The target was a bacterial DUF86 domain-containing protein. The site lay mostly on helices, chiefly a stretch near the C-terminus, together with a neighboring loop.

Target sequence: MPKADEVRLRHMLDAGREALGYVQGRSRADLESDTMLARAVVRCLEIIGEAAARTSEATRSRYNQVPWAEMVGMRNSLIHAYFDIDLDTVWATLMDDLPPLIAKVEAILAAAHASGS

Starting nanobody sequence: EVQLVESGGGLVQAGGSLRLFCAASGFISSTDWMAWLRQAPGKRREWVALINGDGNTYYADSVKDRFTISRDNAKNTVSLQMNSLKPEDTAIYFCARIDSYGNELWGQGTQVTVSS

This is the structural model for those sequences.
Amino acid sequence: MPKADEVRLRHMLDAGREALGYVQGRSRADLESDTMLARAVVRCLEIIGEAAARTSEATRSRYNQVPWAEMVGMRNSLIHAYFDIDLDTVWATLMDDLPPLIAKVEAILAAAHASGS
Amino acid sequence: EVQLVESGGGLVQAGGSLRLFCAASGFISSTDWMAWLRQAPGKRREWVALINGDGNTYYADSVKDRFTISRDNAKNTVSLQMNSLKPEDTAIYFCARIDSYGNELWGQGTQVTVSS
Repeated sequence: MPKADEVRLRHMLDAGREALGYVQGRSRADLESDTMLARAVVRCLEIIGEAAARTSEATRSRYNQVPWAEMVGMRNSLIHAYFDIDLDTVWATLMDDLPPLIAKVEAILAAAHASGS
Repeated sequence: EVQLVESGGGLVQAGGSLRLFCAASGFISSTDWMAWLRQAPGKRREWVALINGDGNTYYADSVKDRFTISRDNAKNTVSLQMNSLKPEDTAIYFCARIDSYGNELWGQGTQVTVSS
């Protein structure tokens, strides 16, 4: 895996962990009432999608069980929906999709470092 | 080839507890994640809990503070302690492994039924 793609996977991992940290102990309603929280988690999802979009085709093909297209699609939707962000979808992404994504990316990076050492 | 076999499912009263077990029949790397998922009738399959070889965990919001995932690397087992069970916890529970390619291996599942 190219080192640039490894960095992109690390950015995805760090942003995903950050987003889950922000919502620890929070609810869906908090995204609506706490504008700072909502903006912070949306930015984390955008970072994930940006990193996914810049990851090479070779890396995406090798790790084709990672939902690359879904992450890029989410980022594109969030960028263009400034006043119409769907907080239900944001919450579902955080609770349902992000933990298994983090697990996949962490396993990929851990194995890549073991090989590189 | 690795196979995952779940056990410990059954019928339990609301407010009760149940412990699920998953045994792996082959090598599970310390970099792999192990997980529990569930699927209720008419609903999509959802992640319940995840654990890596270092003991780092994630829980679905709906089960947080009620369920505990544990992993024994020496025995190649994963367990799920389920406390304060609710009727909405009724589902087929699956054990899963996420490897270093992001691939998911799934067991056959075990039924958990919570009656009121």

Every structure here was computed, and every statement about binding rests on a prediction of the interface rather than a measurement. Numbering is sequential along each chain, not by an antibody scheme. Residues belong to the binder unless marked as the target's.

## Variant 1: positions 58 and 98

Framework tyrosine 58 was changed to arginine, and CDR3 isoleucine 98 to threonine. Tyr58 had rested on target Leu20, Pro99 and Ile102, and Ile98 on target Lys104. Predicted affinity was far lower than for the start, which remained the running best. No reliable pose emerged, perhaps because both edits put polar groups into nonpolar contacts.

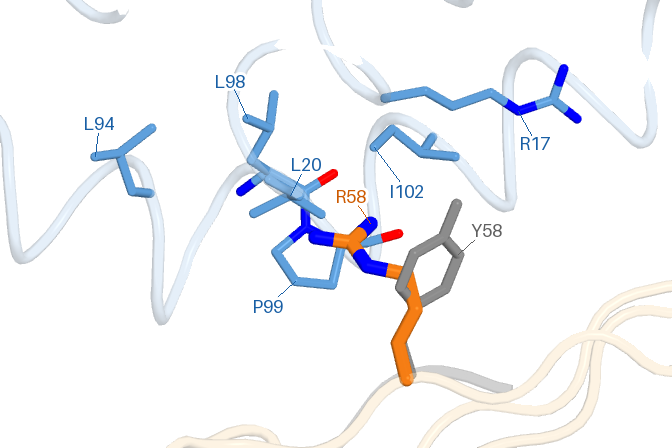
Tyrosine 58 (gray) to arginine (orange), overlaid on the earlier pose, with target residues in blue, including Leu20, Pro99 and Ile102. These views use one predicted model apiece and draw its polar contacts as dashes; the text goes by what most predictions agree on, which may be fewer bonds.

## Variant 2: position 103

CDR3 asparagine 103, which grazed target Gln65, became alanine. This was a better predicted binder and became the running best. Alanine also only grazed that glutamine, so the contacts did not explain the gain.

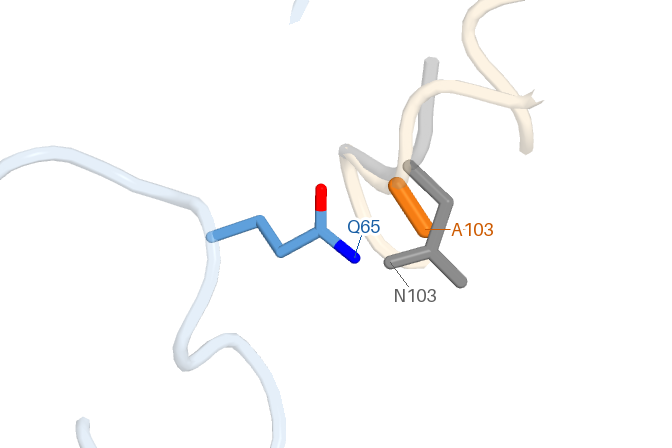
Asparagine 103 to alanine, beside target Gln65.

## Variant 3: positions 33 and 103

CDR1 tryptophan 33 went to leucine, and alanine 103, near target Gln65, back to asparagine. Trp33 had packed against target Ala103 and Glu106, hydrogen-bonding to the former's backbone and to the latter. The pair was expected to reduce affinity greatly. The binder could not be placed reliably; since the start had tolerated Asn103, losing tryptophan was the likelier cause.

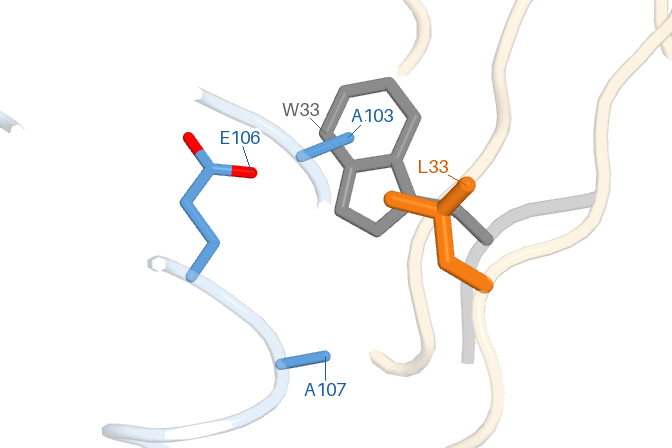
Tryptophan 33 to leucine, with target Ala103, Glu106 and Ala107.

## Variant 4: position 104

CDR3 glutamate 104, which lay against target Lys104 and formed a salt bridge with it, was changed to aspartate. Predicted affinity was much lower, with no dependable pose. Aspartate keeps the charge but is one carbon shorter, suggesting that reach mattered.

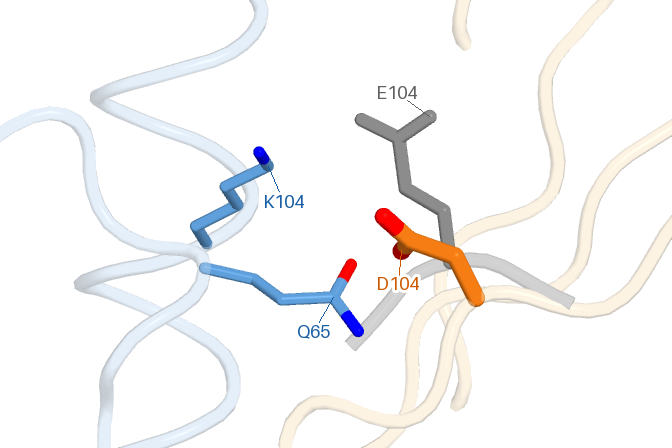
Glutamate 104 to aspartate, overlaid on the earlier pose near target Gln65 and Lys104.

## Variant 5: position 58

Tyrosine 58, seated on target Leu20, Pro99 and Ile102, became lysine. The result was a far poorer predicted binder whose placement was uncertain. A flexible, charged chain probably could not replace a ring on this hydrophobic patch.

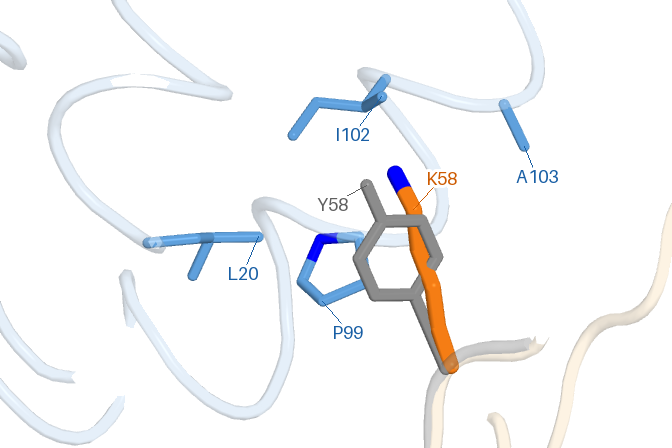
Tyrosine 58 to lysine, overlaid on the earlier pose near target Leu20, Pro99 and Ile102.

## Variant 6: position 99

CDR3 aspartate 99, in marginal contact with target Ala107, went to serine. The edit was expected to reduce affinity sharply and left no trustworthy pose. So slight a contact did not explain this; aspartate may have helped shape the loop.

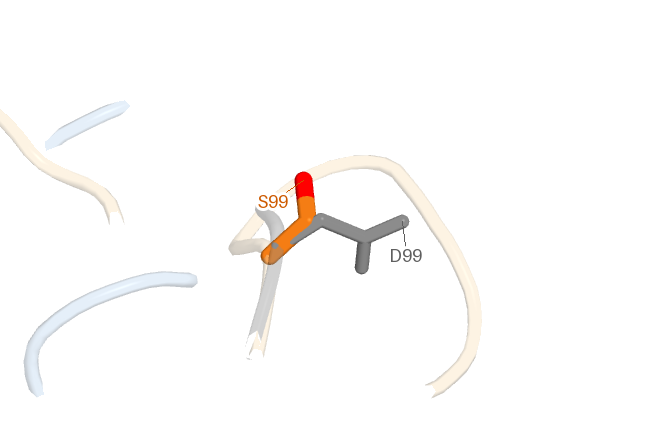
Aspartate 99 to serine, overlaid on the earlier pose, with no target residue close enough to draw.

## Variant 7: positions 33 and 52

Tryptophan 33 and CDR2 asparagine 52 both became leucine. Each had hydrogen-bonded to target Glu106, and Trp33 also to the backbone of target Ala103. Predicted affinity was far lower, and the complex was poorly defined. Leucine side chains cannot make those bonds, a plausible cause, though the edits' shares were not separable.

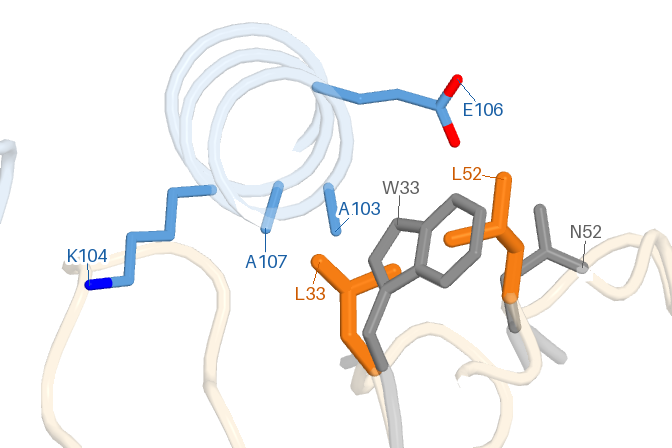
Tryptophan 33 and asparagine 52 to leucine, overlaid on the earlier pose near target Ala103 and Glu106.

## Variant 8: positions 50 and 58

Leucine 50 went to valine and tyrosine 58 to histidine. Leu50, in CDR2, had covered target Pro99 and Pro100, next to Tyr58 on target Leu20, Pro99 and Ile102. This made a much poorer predicted binder, without a convincing pose. A shorter chain and a smaller, more polar ring may have covered that surface inadequately.

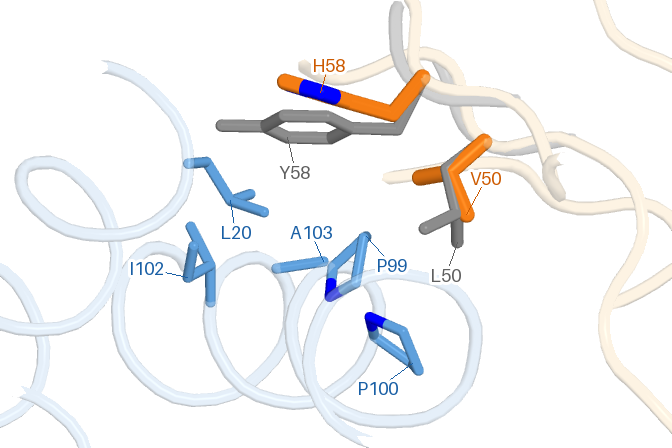
Leucine 50 to valine and tyrosine 58 to histidine, overlaid on the earlier pose near target Leu20, Pro99, Pro100 and Ile102.

## Variant 9: position 58

Tyrosine 58 was changed to threonine, removing the ring that met target Leu20, Pro99 and Ile102. Predicted affinity was far lower than for the running best. No reliable placement was found, and threonine was probably too small and polar for the patch.

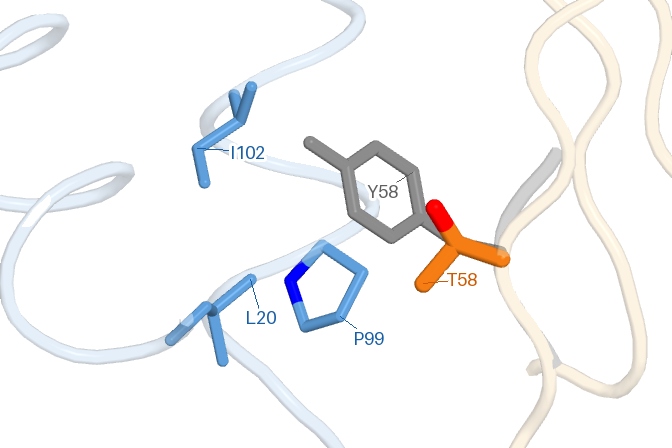
Tyrosine 58 to threonine, overlaid on the earlier pose near target Leu20, Pro99 and Ile102.

## Variant 10: position 102

CDR3 glycine 102, which brushed target Gln65, Lys104 and Ile108, became alanine. The edit was expected to enhance affinity and was carried forward. Ala102 packed against target Lys104 and Ile108. Its methyl group probably filled a small gap and may also have stiffened the loop.

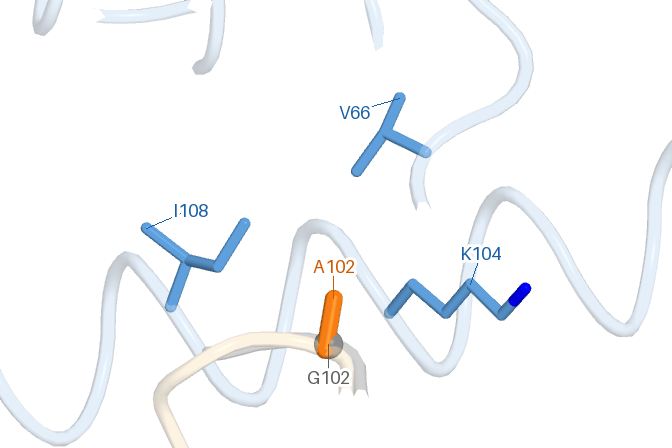
Glycine 102 to alanine, with target Val66, Lys104 and Ile108.

## Variant 11: position 50

Leucine 50, lying over target Pro99 and Pro100, went to glutamate. Predicted affinity was much lower, and the pose became uncertain. Proline rings offer a carboxylate no partner, so burying the charge there was probably costly.

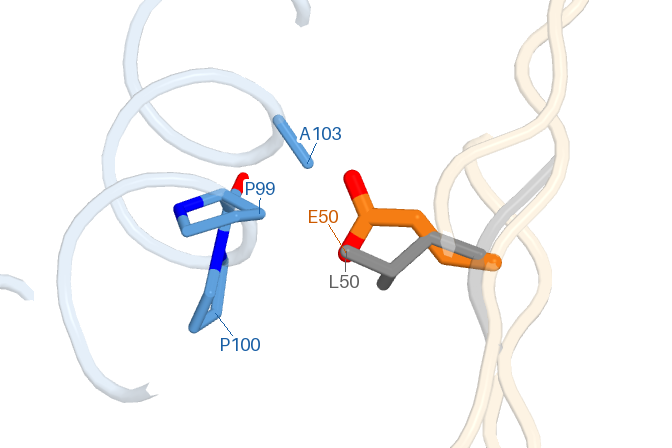
Leucine 50 to glutamate, overlaid on the earlier pose near target Pro99, Pro100 and Ala103.

## Variant 12: position 33

Tryptophan 33, packed and hydrogen-bonded against target Ala103 and Glu106, became lysine. A far poorer predicted binder resulted, with no credible pose. Although lysine could in principle pair with the target's glutamate, that apparently did not replace the broad indole ring.

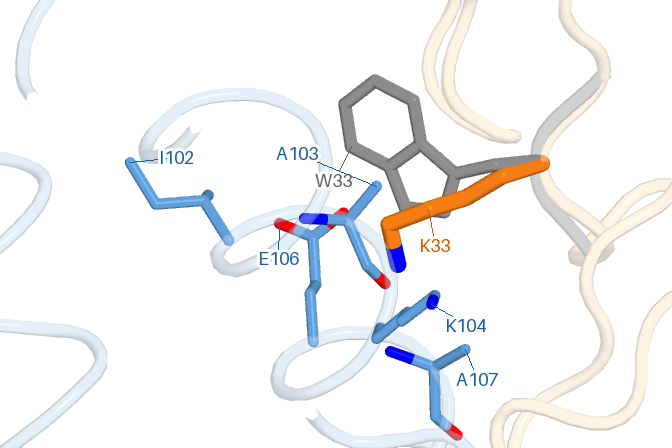
Tryptophan 33 to lysine, overlaid on the earlier pose near target Ala103 and Glu106.

## Variant 13: positions 58 and 103

Tyrosine 58, on target Leu20, Pro99 and Ile102, went to phenylalanine, and alanine 103, scarcely reaching target Gln65, to glutamine. Predicted affinity was higher, and both edits entered the running best. Phe58 kept the same partners without a hydroxyl, while Gln103 packed against target Gln65 and hydrogen-bonded to target Asn64 and Gln65. The new bonds and the less polar ring could each have helped, but neither edit was tried alone.

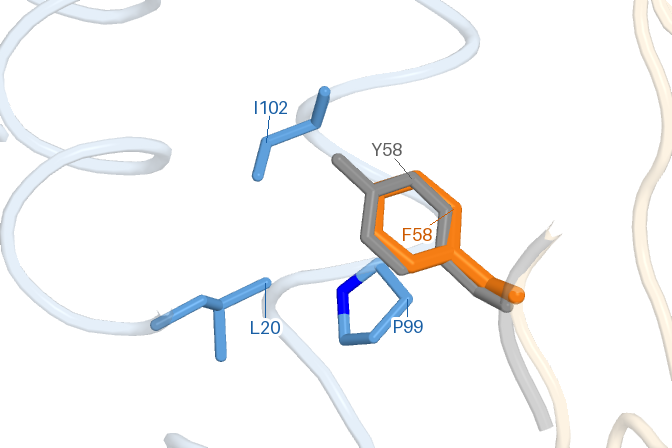
Tyrosine 58 to phenylalanine, with target Leu20, Pro99 and Ile102.

## Variant 14: positions 102 and 104

Alanine 102, against target Lys104 and Ile108, became asparagine, and glutamate 104 became threonine. Glu104 had made its salt bridge to target Lys104 and a backbone hydrogen bond to target Gln65. Together the edits were expected to reduce affinity greatly. No dependable pose remained, possibly through crowding at 102, loss of charge at 104, or both.

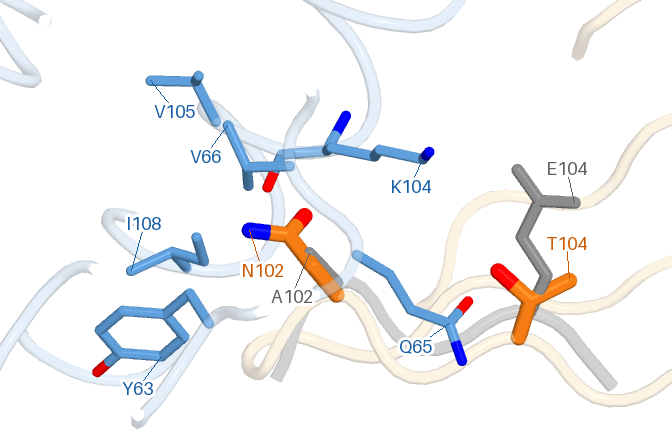
Alanine 102 to asparagine and glutamate 104 to threonine, overlaid on the earlier pose near target Gln65, Lys104 and Ile108.

## Variant 15: position 100

CDR3 serine 100, lightly touching target Tyr63, Ala107, Ile108 and Ala111, went to phenylalanine. Predicted affinity was far lower. The ring packed against target Ala111, but Trp33 lost its bond to the backbone of target Ala103, and Tyr101 its packing on target Arg62. The added bulk seemed to disturb more valuable contacts.

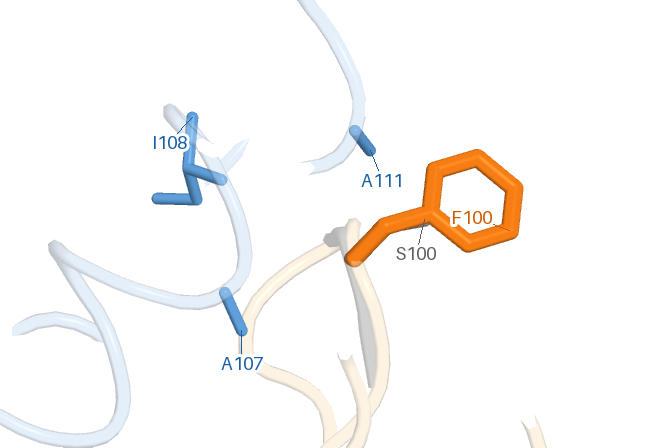
Serine 100 to phenylalanine, with target Ala107, Ile108 and Ala111.

## Variant 16: position 58

Phenylalanine 58, spanning target Leu20, Pro99 and Ile102, became isoleucine. This was a poorer predicted binder. Ile58 retained only target Pro99, and Leu50 lost its packing on target Pro100. Hydrophobicity apparently preserved a pose, but covering the patch took a ring.

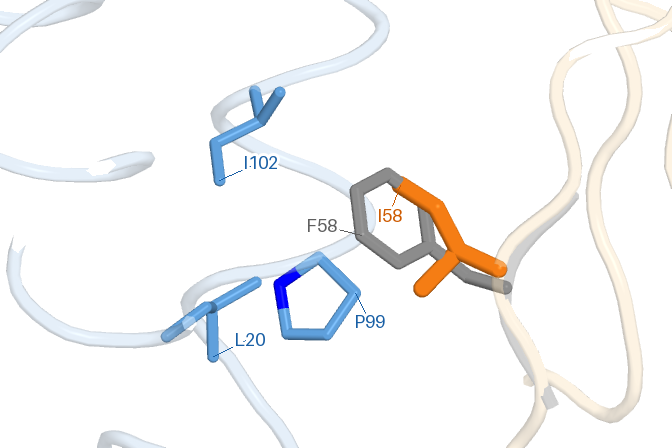
Phenylalanine 58 to isoleucine, with target Leu20, Pro99 and Ile102.

## Variant 17: position 98

Isoleucine 98, resting on target Lys104, was shortened to valine. Predicted affinity was lower. Valine still met the same lysine, so the contacts gave no clear explanation, though one carbon fewer may have loosened the fit.

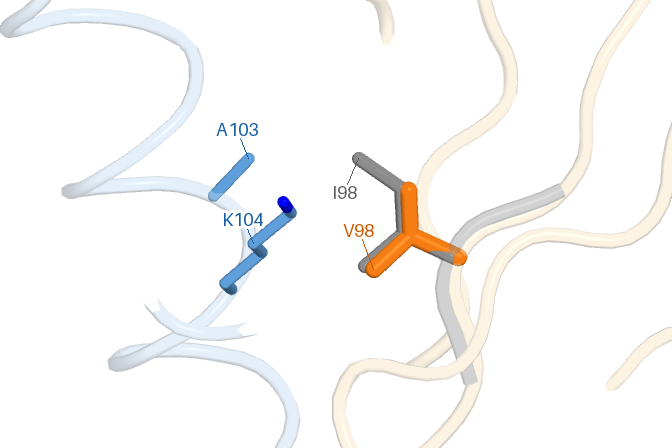
Isoleucine 98 to valine, with target Ala103 and Lys104.

## Variant 18: positions 101 and 104

CDR3 tyrosine 101, lying against target Arg62 and Tyr63, went to leucine, and glutamate 104, paired with target Lys104, to lysine. The variant was a much poorer predicted binder and could not be positioned reliably. Repulsion between the lysines and loss of aromatic packing were both plausible causes.

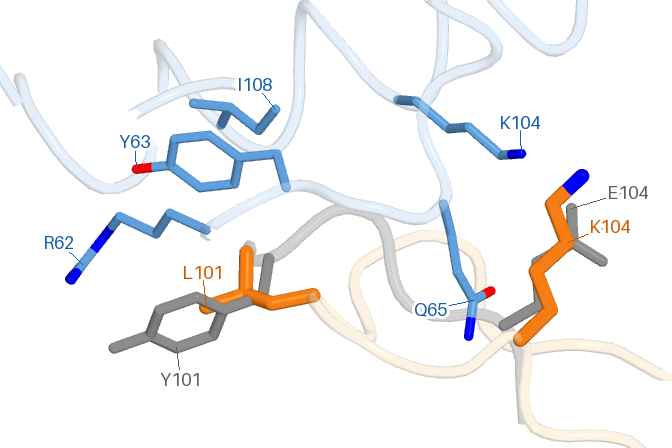
Tyrosine 101 to leucine and glutamate 104 to lysine, overlaid on the earlier pose near target Arg62, Tyr63 and Lys104.

## Variant 19: position 33

Tryptophan 33, with its packing and hydrogen bonds to target Ala103 and Glu106, became serine. This was expected to reduce affinity greatly. Ser33 hardly reached either residue. Asn52 lost its bond to target Glu106, Thr31 its packing on target Ala110, and Leu50 its packing on target Pro99. Asp61 gained hydrogen bonds to target Trp91 and Asp96, and Ile98 met target Ala103, suggesting that the binder shifted without its tryptophan.

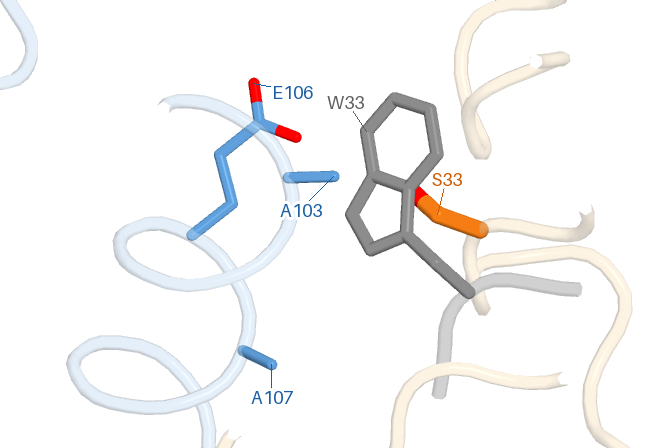
Tryptophan 33 to serine, with target Ala103, Glu106 and Ala107.

## The resulting design

Variant 13 was the overall best: EVQLVESGGGLVQAGGSLRLFCAASGFISSTDWMAWLRQAPGKRREWVALINGDGNTFYADSVKDRFTISRDNAKNTVSLQMNSLKPEDTAIYFCARIDSYAQELWGQGTQVTVSS

It carried tyrosine 58 to phenylalanine, glycine 102 to alanine and asparagine 103 to glutamine. Its predicted affinity was far higher than the start's, and its interface was modelled with confidence.

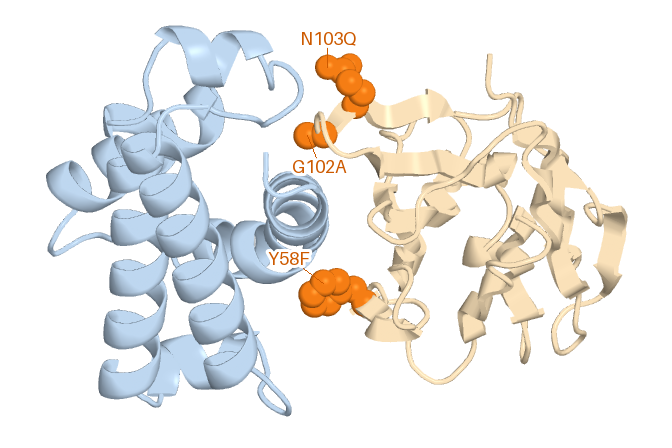
The final complex, with the target pale blue, the binder pale orange and side chains differing from the start as orange spheres.

Along the target's helix, the predictions favored tryptophan at 33, combining packing with hydrogen bonds at target Ala103 and Glu106, with Asn52 also bonding to that glutamate. On the hydrophobic patch of target Leu20, Pro99, Pro100 and Ile102, they favored leucine at 50 and phenylalanine or tyrosine at 58. Thr31, Trp47 and Asp61 also made contacts but were never varied.

In CDR3, the predictions favored surrounding target Lys104 with isoleucine at 98, a small alanine at 102 and a long, acidic glutamate at 104. The best design also placed Tyr101 against target Arg62 and Tyr63, and a hydrogen-bonding glutamine at 103 beside target Asn64 and Gln65. The predictions argued against charge on the hydrophobic patch, smaller side chains at 33, 58, 98 or 104, a bulky ring at 100, and serine in place of Asp99.